Substitutions in a minibinder against a DUF7674 protein

The target is a DUF7674 domain-containing protein from Actinomycetes, possibly represented here by just one domain.

Target sequence: MIISRAPVGAPSWWPDLLRGNGILADRDGRELAAWTALAGPAAEFPLALRLAALARALAAHLSEVDVEHRRRLFEILERVFVTGSEYDAAAVATGFFEALLNAWDRGFPLRAVWSQLGPESRAYCLAWNELSGMDSPEWMYEGDVGR

The site is mostly helical. Target W35, L38, A39, F45 and L49 form a hydrophobic patch, with charged E31, E44 and R56 nearby. The surface continues across Y87, A90 and T94 to Y124, W128 and L131.

The binder has 67 residues and lays two helices against this site.

Starting sequence: MTKEEIIEKIEEFLDDFLNVMHVASILYDHNVEQYGKDSPEAQRLKEYMELKIDRYSKFLENALKRL

Backbone model:
Amino acid sequence: MIISRAPVGAPSWWPDLLRGNGILADRDGRELAAWTALAGPAAEFPLALRLAALARALAAHLSEVDVEHRRRLFEILERVFVTGSEYDAAAVATGFFEALLNAWDRGFPLRAVWSQLGPESRAYCLAWNELSGMDSPEWMYEGDVGR
Amino acid sequence: MTKEEIIEKIEEFLDDFLNVMHVASILYDHNVEQYGKDSPEAQRLKEYMELKIDRYSKFLENALKRL
């Protein structure tokens, strides 16, 4: 088995991801409660689905998420791509970034956050556009990684 | 939860599940082409998808009992 079983509970980086992001923490808590209510108290909330919901929450509430806390969120996700487990990295890619790119298709201003994505996160988004047959606009190739 | 709320959450989680599976399947096809069907890269994605199917199926079974 190449991918280990899903970890019990949230990954170790989960509290840092939400720290300072009160609106996101509230949305995450409501999603977890809904999953638990329907799946049962012993069932784990799959990380990819939890990250997808978080990406949607970010897209819906971008103006309410402080720039510095938003930057840290993207830095943590970047570190997961670079140093995280294969399971966690797959969940970030297939859950968080897929949902963020879906939000972009529906009008989310991805350009507004693009400079805060790290290089592996940007590379994933560019690769996903290519694989899915979407054109990547010029600004996806020009951005600087800001803090 | 009302039955209407349960249905809504089932549909929201289903949408998430289908999106995750769609992305994972495309990445799987890419890894098969790049590294071969038996490669760790391809097998990792296959096992990831199998786990997600199992987890969502168990969720759905339990959620439908609430209707």

Every structure and effect described here comes from a computer prediction of the complex, with nothing measured in the laboratory. Each design is made from the best design so far and compared with it, and substitutions always refer to the binder.

The first design is M1->I/R55->K. Binder M1 rests against target L38, while R55, on the second helix, forms a salt bridge with target E44. Computed binding goes down, and the binder can no longer be placed reliably. Lysine keeps the positive charge but lacks arginine's reach and flat guanidinium group. That may matter, although either substitution could be responsible.

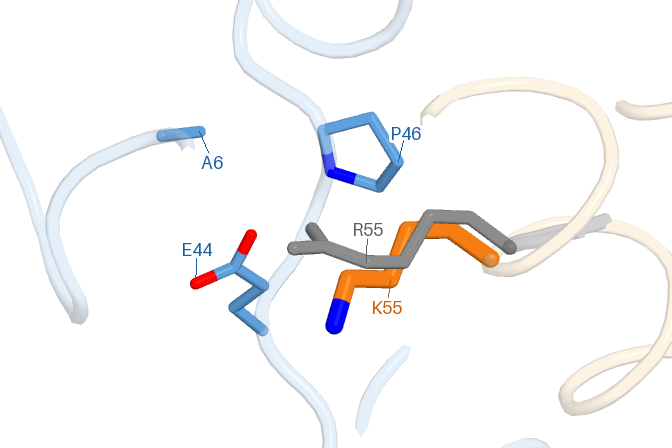
R55->K near target A6, E44 and P46, with the old side chain in gray, the new one in orange and target residues in blue. These views use one predicted model apiece and draw its polar contacts as dashes; the discussion ignores those that don't recur across predictions.

F17->H/F59->V changes a phenylalanine on each helix. Binder F17 only grazes target L49, whereas F59 lies against target W35, L38 and A39. The result is a poorer predicted binder, with an uncertain position on the target. Histidine is more polar and valine is smaller, so both plausibly weaken the cover over the hydrophobic patch.

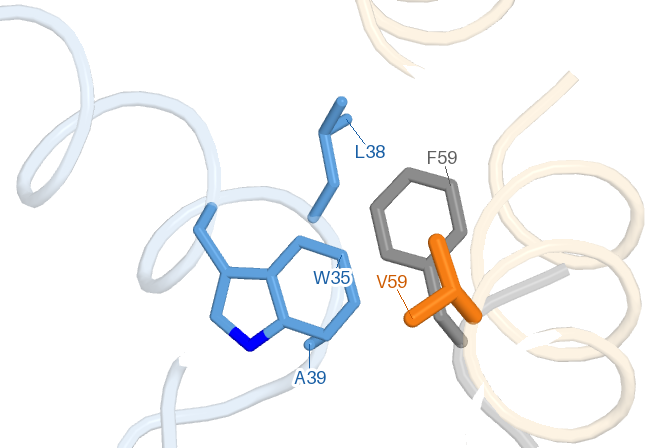
F59->V beside target W35, L38 and A39, with the variant superimposed on the earlier pose.

In Y56->F/N62->E, both substitutions fall on the second helix. Binder Y56 has no consistent partner, and N62 touches target A39 and hydrogen-bonds to its backbone. Computed binding goes up, and both substitutions are carried forward. F56 now meets target W35 and L49, while E62 stays against A39 without the hydrogen bond. Binder F13 also gains contact with target L38, and binder L51 with target Y87. Losing the tyrosine hydroxyl may let the ring settle into nonpolar surroundings, but the gain belongs to the pair.

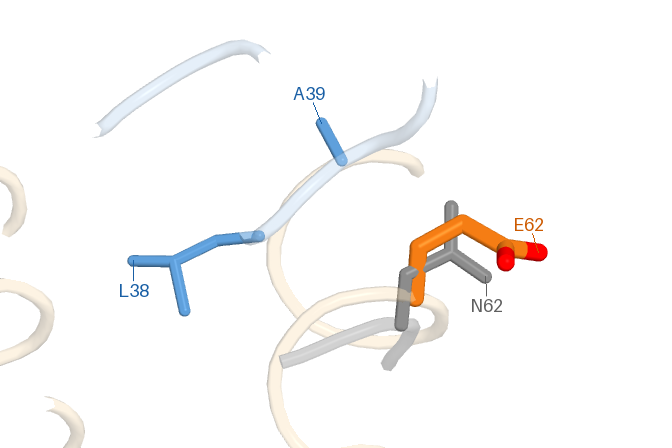
N62->E next to target L38 and A39.

Y48->F removes the hydroxyl from another second-helix tyrosine, which contacts target Y87, A90 and T94 and hydrogen-bonds to T94. This design is a poorer predicted binder. The phenylalanine keeps those neighbours and adds target A91, but it cannot make the hydrogen bond. That polar link appears to be worth more than the added packing.

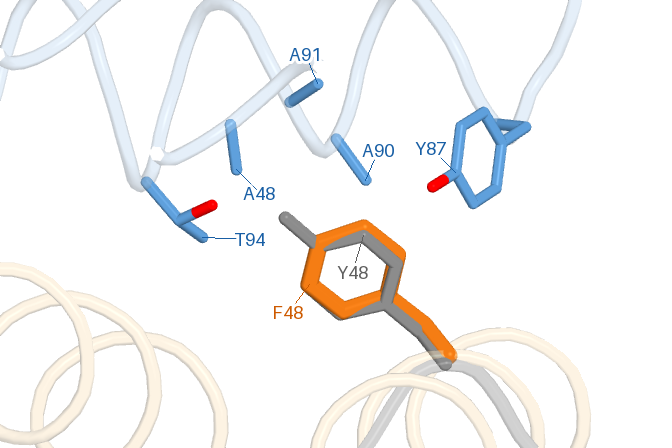
Y48->F among target A48, Y87, A90, A91 and T94.

The next design is F13->V/F59->Y. From the first helix, binder F13 touches target A34, W35, L38 and F45, and binder F59 meets target W35, L38 and A39 from the second. Computed binding falls sharply, leaving no dependable model of the complex. Valine may leave a hollow where the ring was, and tyrosine may push a hydroxyl into a nonpolar space. This design cannot separate the two effects.

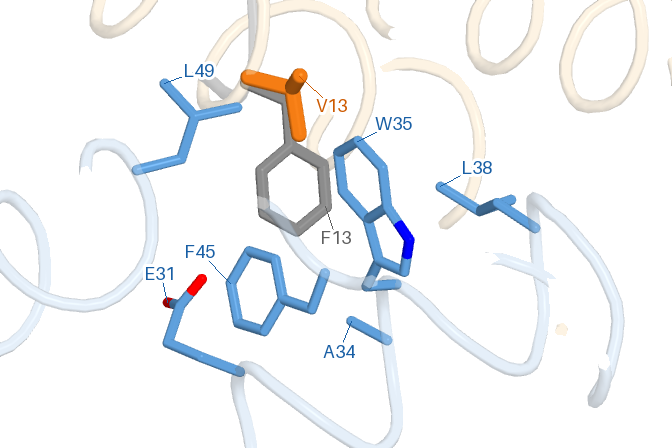
F13->V overlaid on the earlier pose, near target A34, W35, L38 and F45.

F13->W puts a larger ring in place of the phenylalanine that touches target A34, W35, L38 and F45. Computed binding goes down. Tryptophan retains all those partners and adds contact and a hydrogen bond with target E31, but a backbone hydrogen bond between binder A63 and target L38 disappears. The extra bulk probably shifts the fit, so that a local gain carries a cost on the other helix.

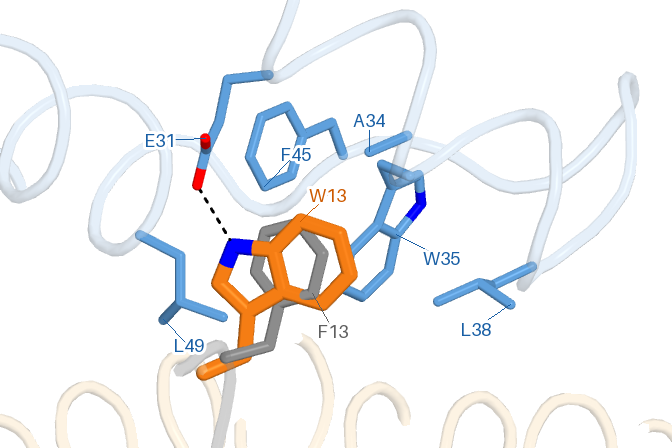
F13->W with target E31, A34, W35, L38, F45 and L49.

V23->L lengthens a first-helix side chain that sits against target T94, E98 and W128. It gives a much poorer predicted binder, whose placement is unresolved. Leucine is also hydrophobic and generally suits a helix, so the likely problem is shape: a space that fits valine may have no room for another carbon.

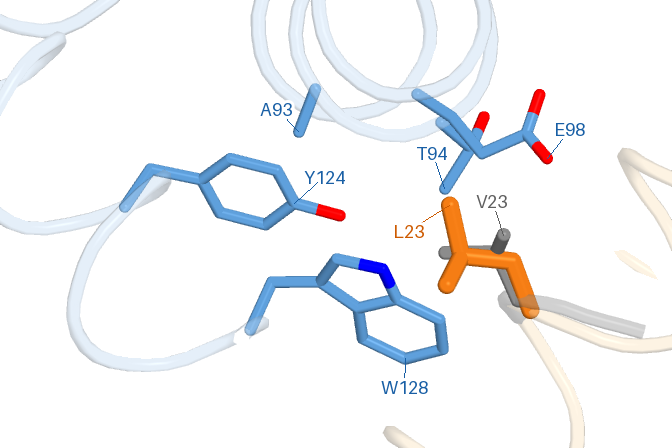
V23->L amid target A93, T94, E98, Y124 and W128.

R66->E reverses a charge near the binder's C terminus, where arginine hydrogen-bonds to the backbone of target A37 and touches L38. Computed binding is about the same, and the best design so far keeps R66. The glutamate makes no lasting contact, and the binder adopts a different pose. The arginine's contacts may be dispensable, though the changed pose complicates that reading.

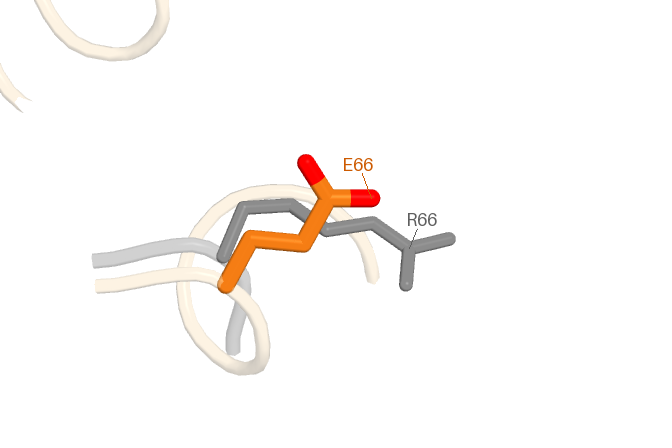
R66->E with the old binder superimposed on the new pose and no target residue close enough to draw.

E47->I replaces a second-helix glutamate that has no regular target contact in the best design so far. This is a better predicted binder, and I47 is kept. The isoleucine only brushes target I3 and S4. Removing a charge or adding nonpolar surface near the target's N terminus might help, but such light contacts do not really explain the gain.

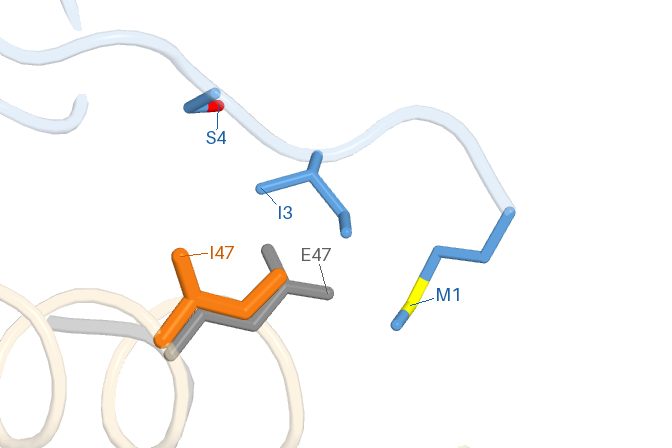
E47->I near target M1, I3 and S4.

D16->N alters a first-helix aspartate that touches target A52 and forms a salt bridge with target R56. Computed binding drops steeply, and the prediction offers no trustworthy arrangement of the two chains. Asparagine is almost the same size as aspartate but neutral, which points to the negative charge facing R56 as the important feature.

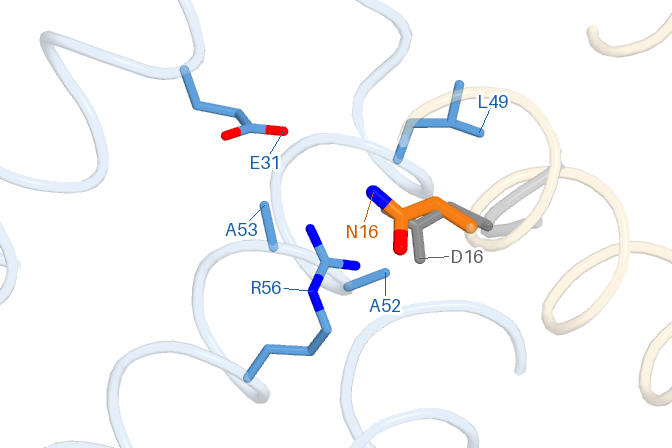
D16->N on the earlier pose, with target E31, L49, A52, A53 and R56.

D16->P/L51->M changes the same partner of target A52 and R56, together with a second-helix leucine that currently touches target A6. The design is a far poorer predicted binder and cannot be positioned with confidence. Proline removes the charge and also lacks the backbone NH that a helix uses for hydrogen bonding. That could account for the loss, so little can be concluded about methionine at 51.

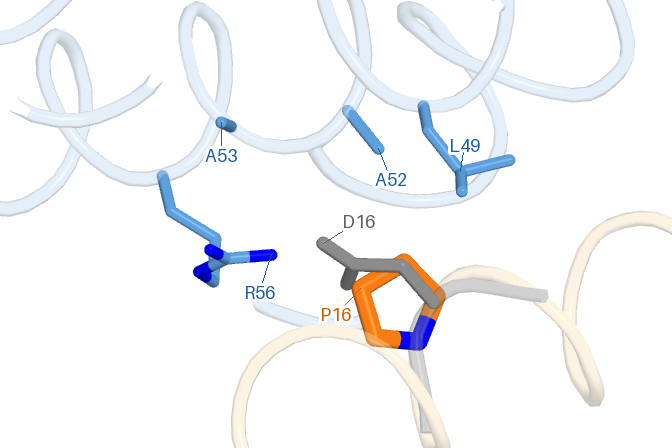
D16->P superimposed on the earlier pose, beside target L49, A52, A53 and R56.

F17->V shrinks the first-helix ring that makes only glancing contact with target L49. Computed binding goes down a long way, and no reliable complex emerges. So faint a contact does not explain so large an effect. The phenylalanine may brace the binder's own helices or support neighbouring interface residues, and valine is also less favourable in a helix.

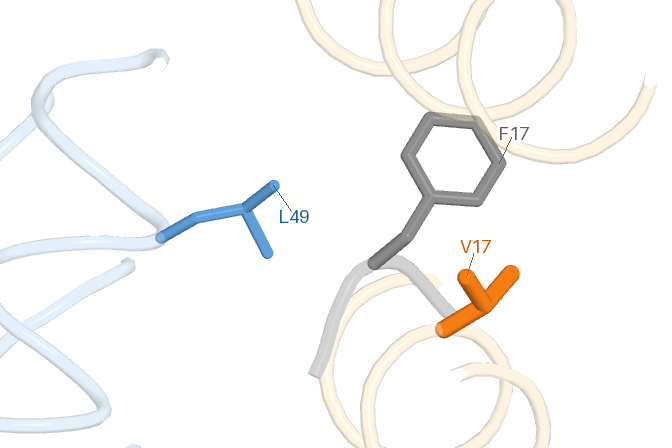
F17->V next to target L49.

R55->Y exchanges the arginine that pairs with target E44 for an aromatic residue. A much poorer predicted binder results, with no settled position on the target. Tyrosine is neutral and comparatively rigid, and probably suits this acidic loop badly. The earlier design containing lysine at 55 is consistent with a preference for arginine itself, though it carries a second substitution.

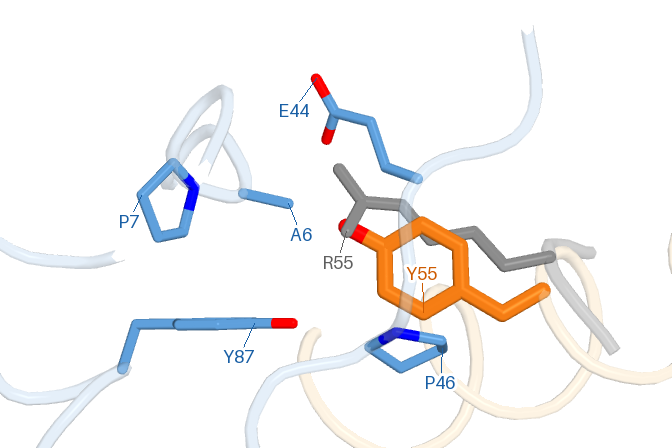
R55->Y overlaid on the earlier pose, near target E44, P46 and Y87.

F59->Y now appears alone, adding a hydroxyl to the ring that lies against target W35, L38 and A39. Computed binding falls heavily, and the binding geometry becomes uncertain. The hydroxyl likely either clashes or is buried without a hydrogen-bonding partner. Since this substitution is enough for a large loss, the earlier F13->V/F59->Y design says little about valine at 13.

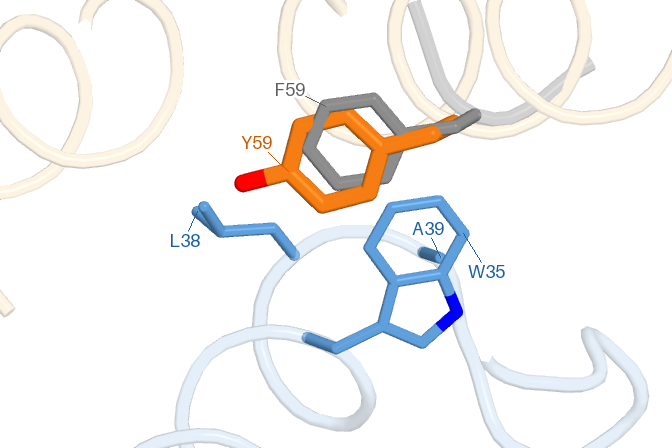
F59->Y on the earlier pose, against target W35, L38 and A39.

V20->W places the largest side chain where a first-helix valine contacts target A48 and T94. This is a far poorer predicted binder, for which no convincing placement is found. The helix probably runs close to the target here, and an indole ring would hold the two surfaces apart.

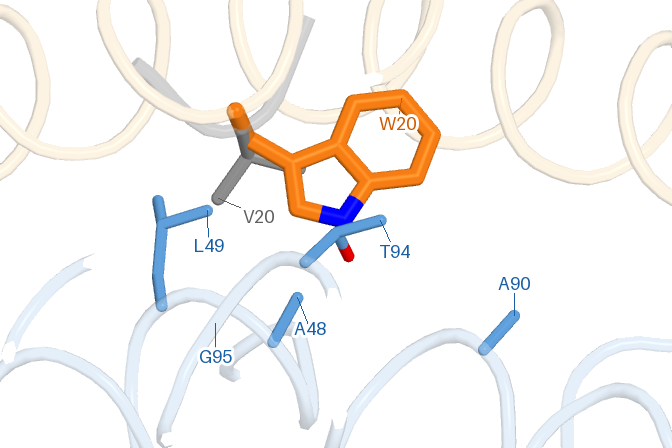
V20->W superimposed on the earlier pose, among target A48, L49, A90, T94 and G95.

F13->R/L27->F changes two widely spaced positions on the first helix. Binder F13 contacts target A34, W35, L38 and F45, and binder L27 leans on target Y124. Computed binding goes down greatly, with the complex too uncertain to read contacts from. Burying arginine's charge in the hydrophobic patch is a plausible cause, but a bulkier residue at 27 could contribute too.

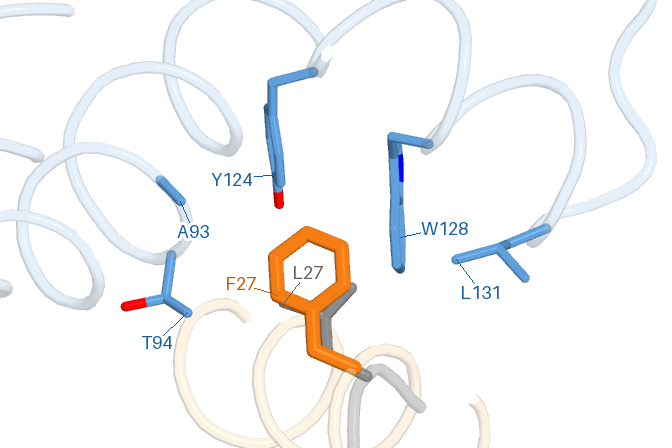
L27->F overlaid on the earlier pose, near target T94, Y124, W128 and L131.

K52->N shortens and neutralizes a second-helix lysine that touches target P46 and A48 and hydrogen-bonds to target Y87. Computed binding goes up markedly, and N52 is carried forward. The asparagine itself just skims P46 and Y87. Elsewhere, binder F17 settles against target L49, binder R55 lies along target E44, and binder E12 is no longer close to the like-charged target E31. The lysine's length or charge may have hindered the seating of the helices by more than its hydrogen bond repaid.

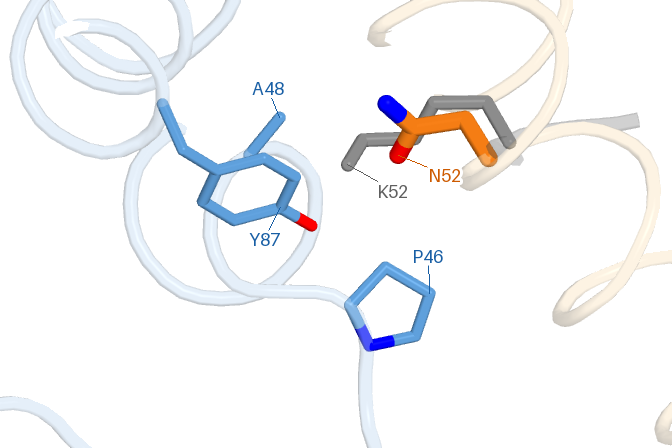
K52->N beside target P46, A48 and Y87.

N52->I makes that position hydrophobic, replacing the asparagine and its light contact with target P46 and Y87. Computed binding is essentially unchanged, so N52 stays. Isoleucine grazes target A48, and binder Y48 gains a hydrogen bond to the backbone of target A90. Meanwhile, binder F13 and F17 lose their packing against target L38 and L49 respectively, and binder E12 again approaches target E31. Two such different residues faring alike suggests that the earlier gain comes mainly from removing lysine.

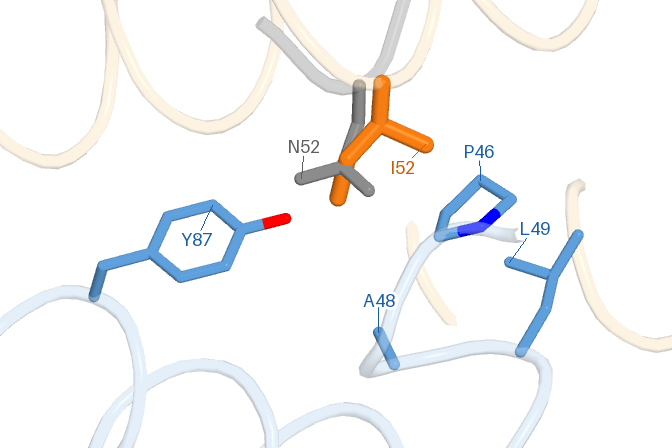
N52->I with target P46, A48, L49 and Y87.

L27->D introduces a carboxylate where a first-helix leucine rests against target Y124 and W128. The design is a much poorer predicted binder and has no well-defined place on the target. Aspartate offers these rings little nonpolar surface and is costly to remove from water, which probably explains the loss.

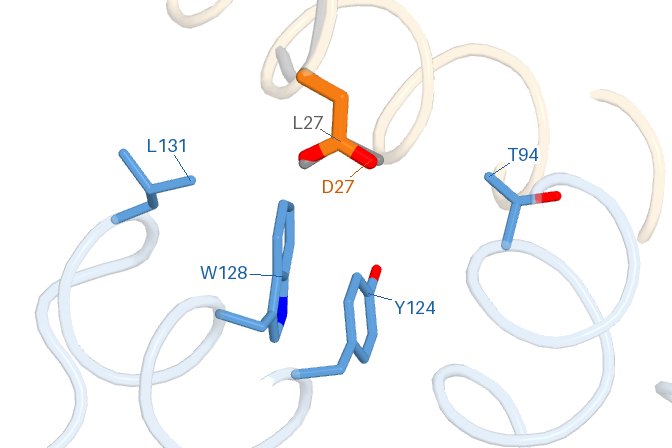
L27->D on the earlier pose, near target T94, Y124, W128 and L131.

The best design overall is E47->I/K52->N/Y56->F/N62->E. It is a far better predicted binder than the starting design, and its interface is modelled with confidence.

Final sequence: MTKEEIIEKIEEFLDDFLNVMHVASILYDHNVEQYGKDSPEAQRLKIYMELNIDRFSKFLEEALKRL

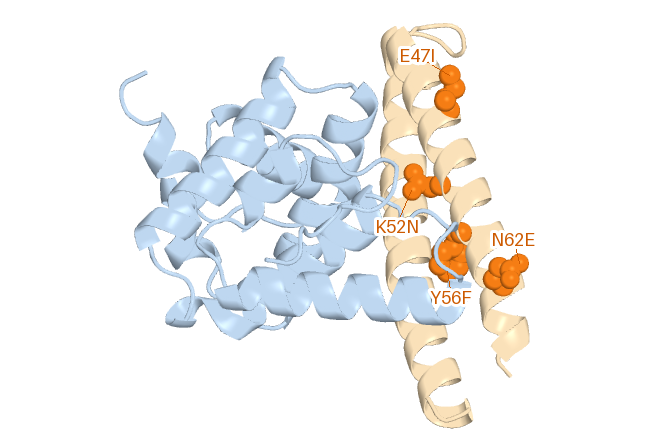
The whole final complex, with the target in pale blue, the binder in pale orange and side chains that differ from the start as orange spheres.

Against this target, the predictions favor a cluster of binder phenylalanines at 13, 17, 56 and 59 over the hydrophobic patch around target W35, L38 and L49. The fit appears particular: tryptophan at 13 lowers computed binding, and valine at 17 or tyrosine at 59 lowers it greatly. F56 is supported only in combination with E62. Further along the first helix, the predictions favor compact valines at 20 and 23 against target T94, and a nonpolar leucine at 27 against target Y124 and W128.

The favored polar residues on the binder are an aspartate at 16 facing target R56, a tyrosine at 48 hydrogen-bonding to target T94, and an arginine at 55 beside target E44. Binder position 52 does better with neutral asparagine or isoleucine than with lysine, and 47 with isoleucine than with glutamate, while 66 tolerates a charge reversal, albeit in a different pose. The predictions argue against adding bulk at the two valines, putting polar or charged groups against the target's hydrophobic surfaces, and giving up the polar partners at 16, 48 and 55.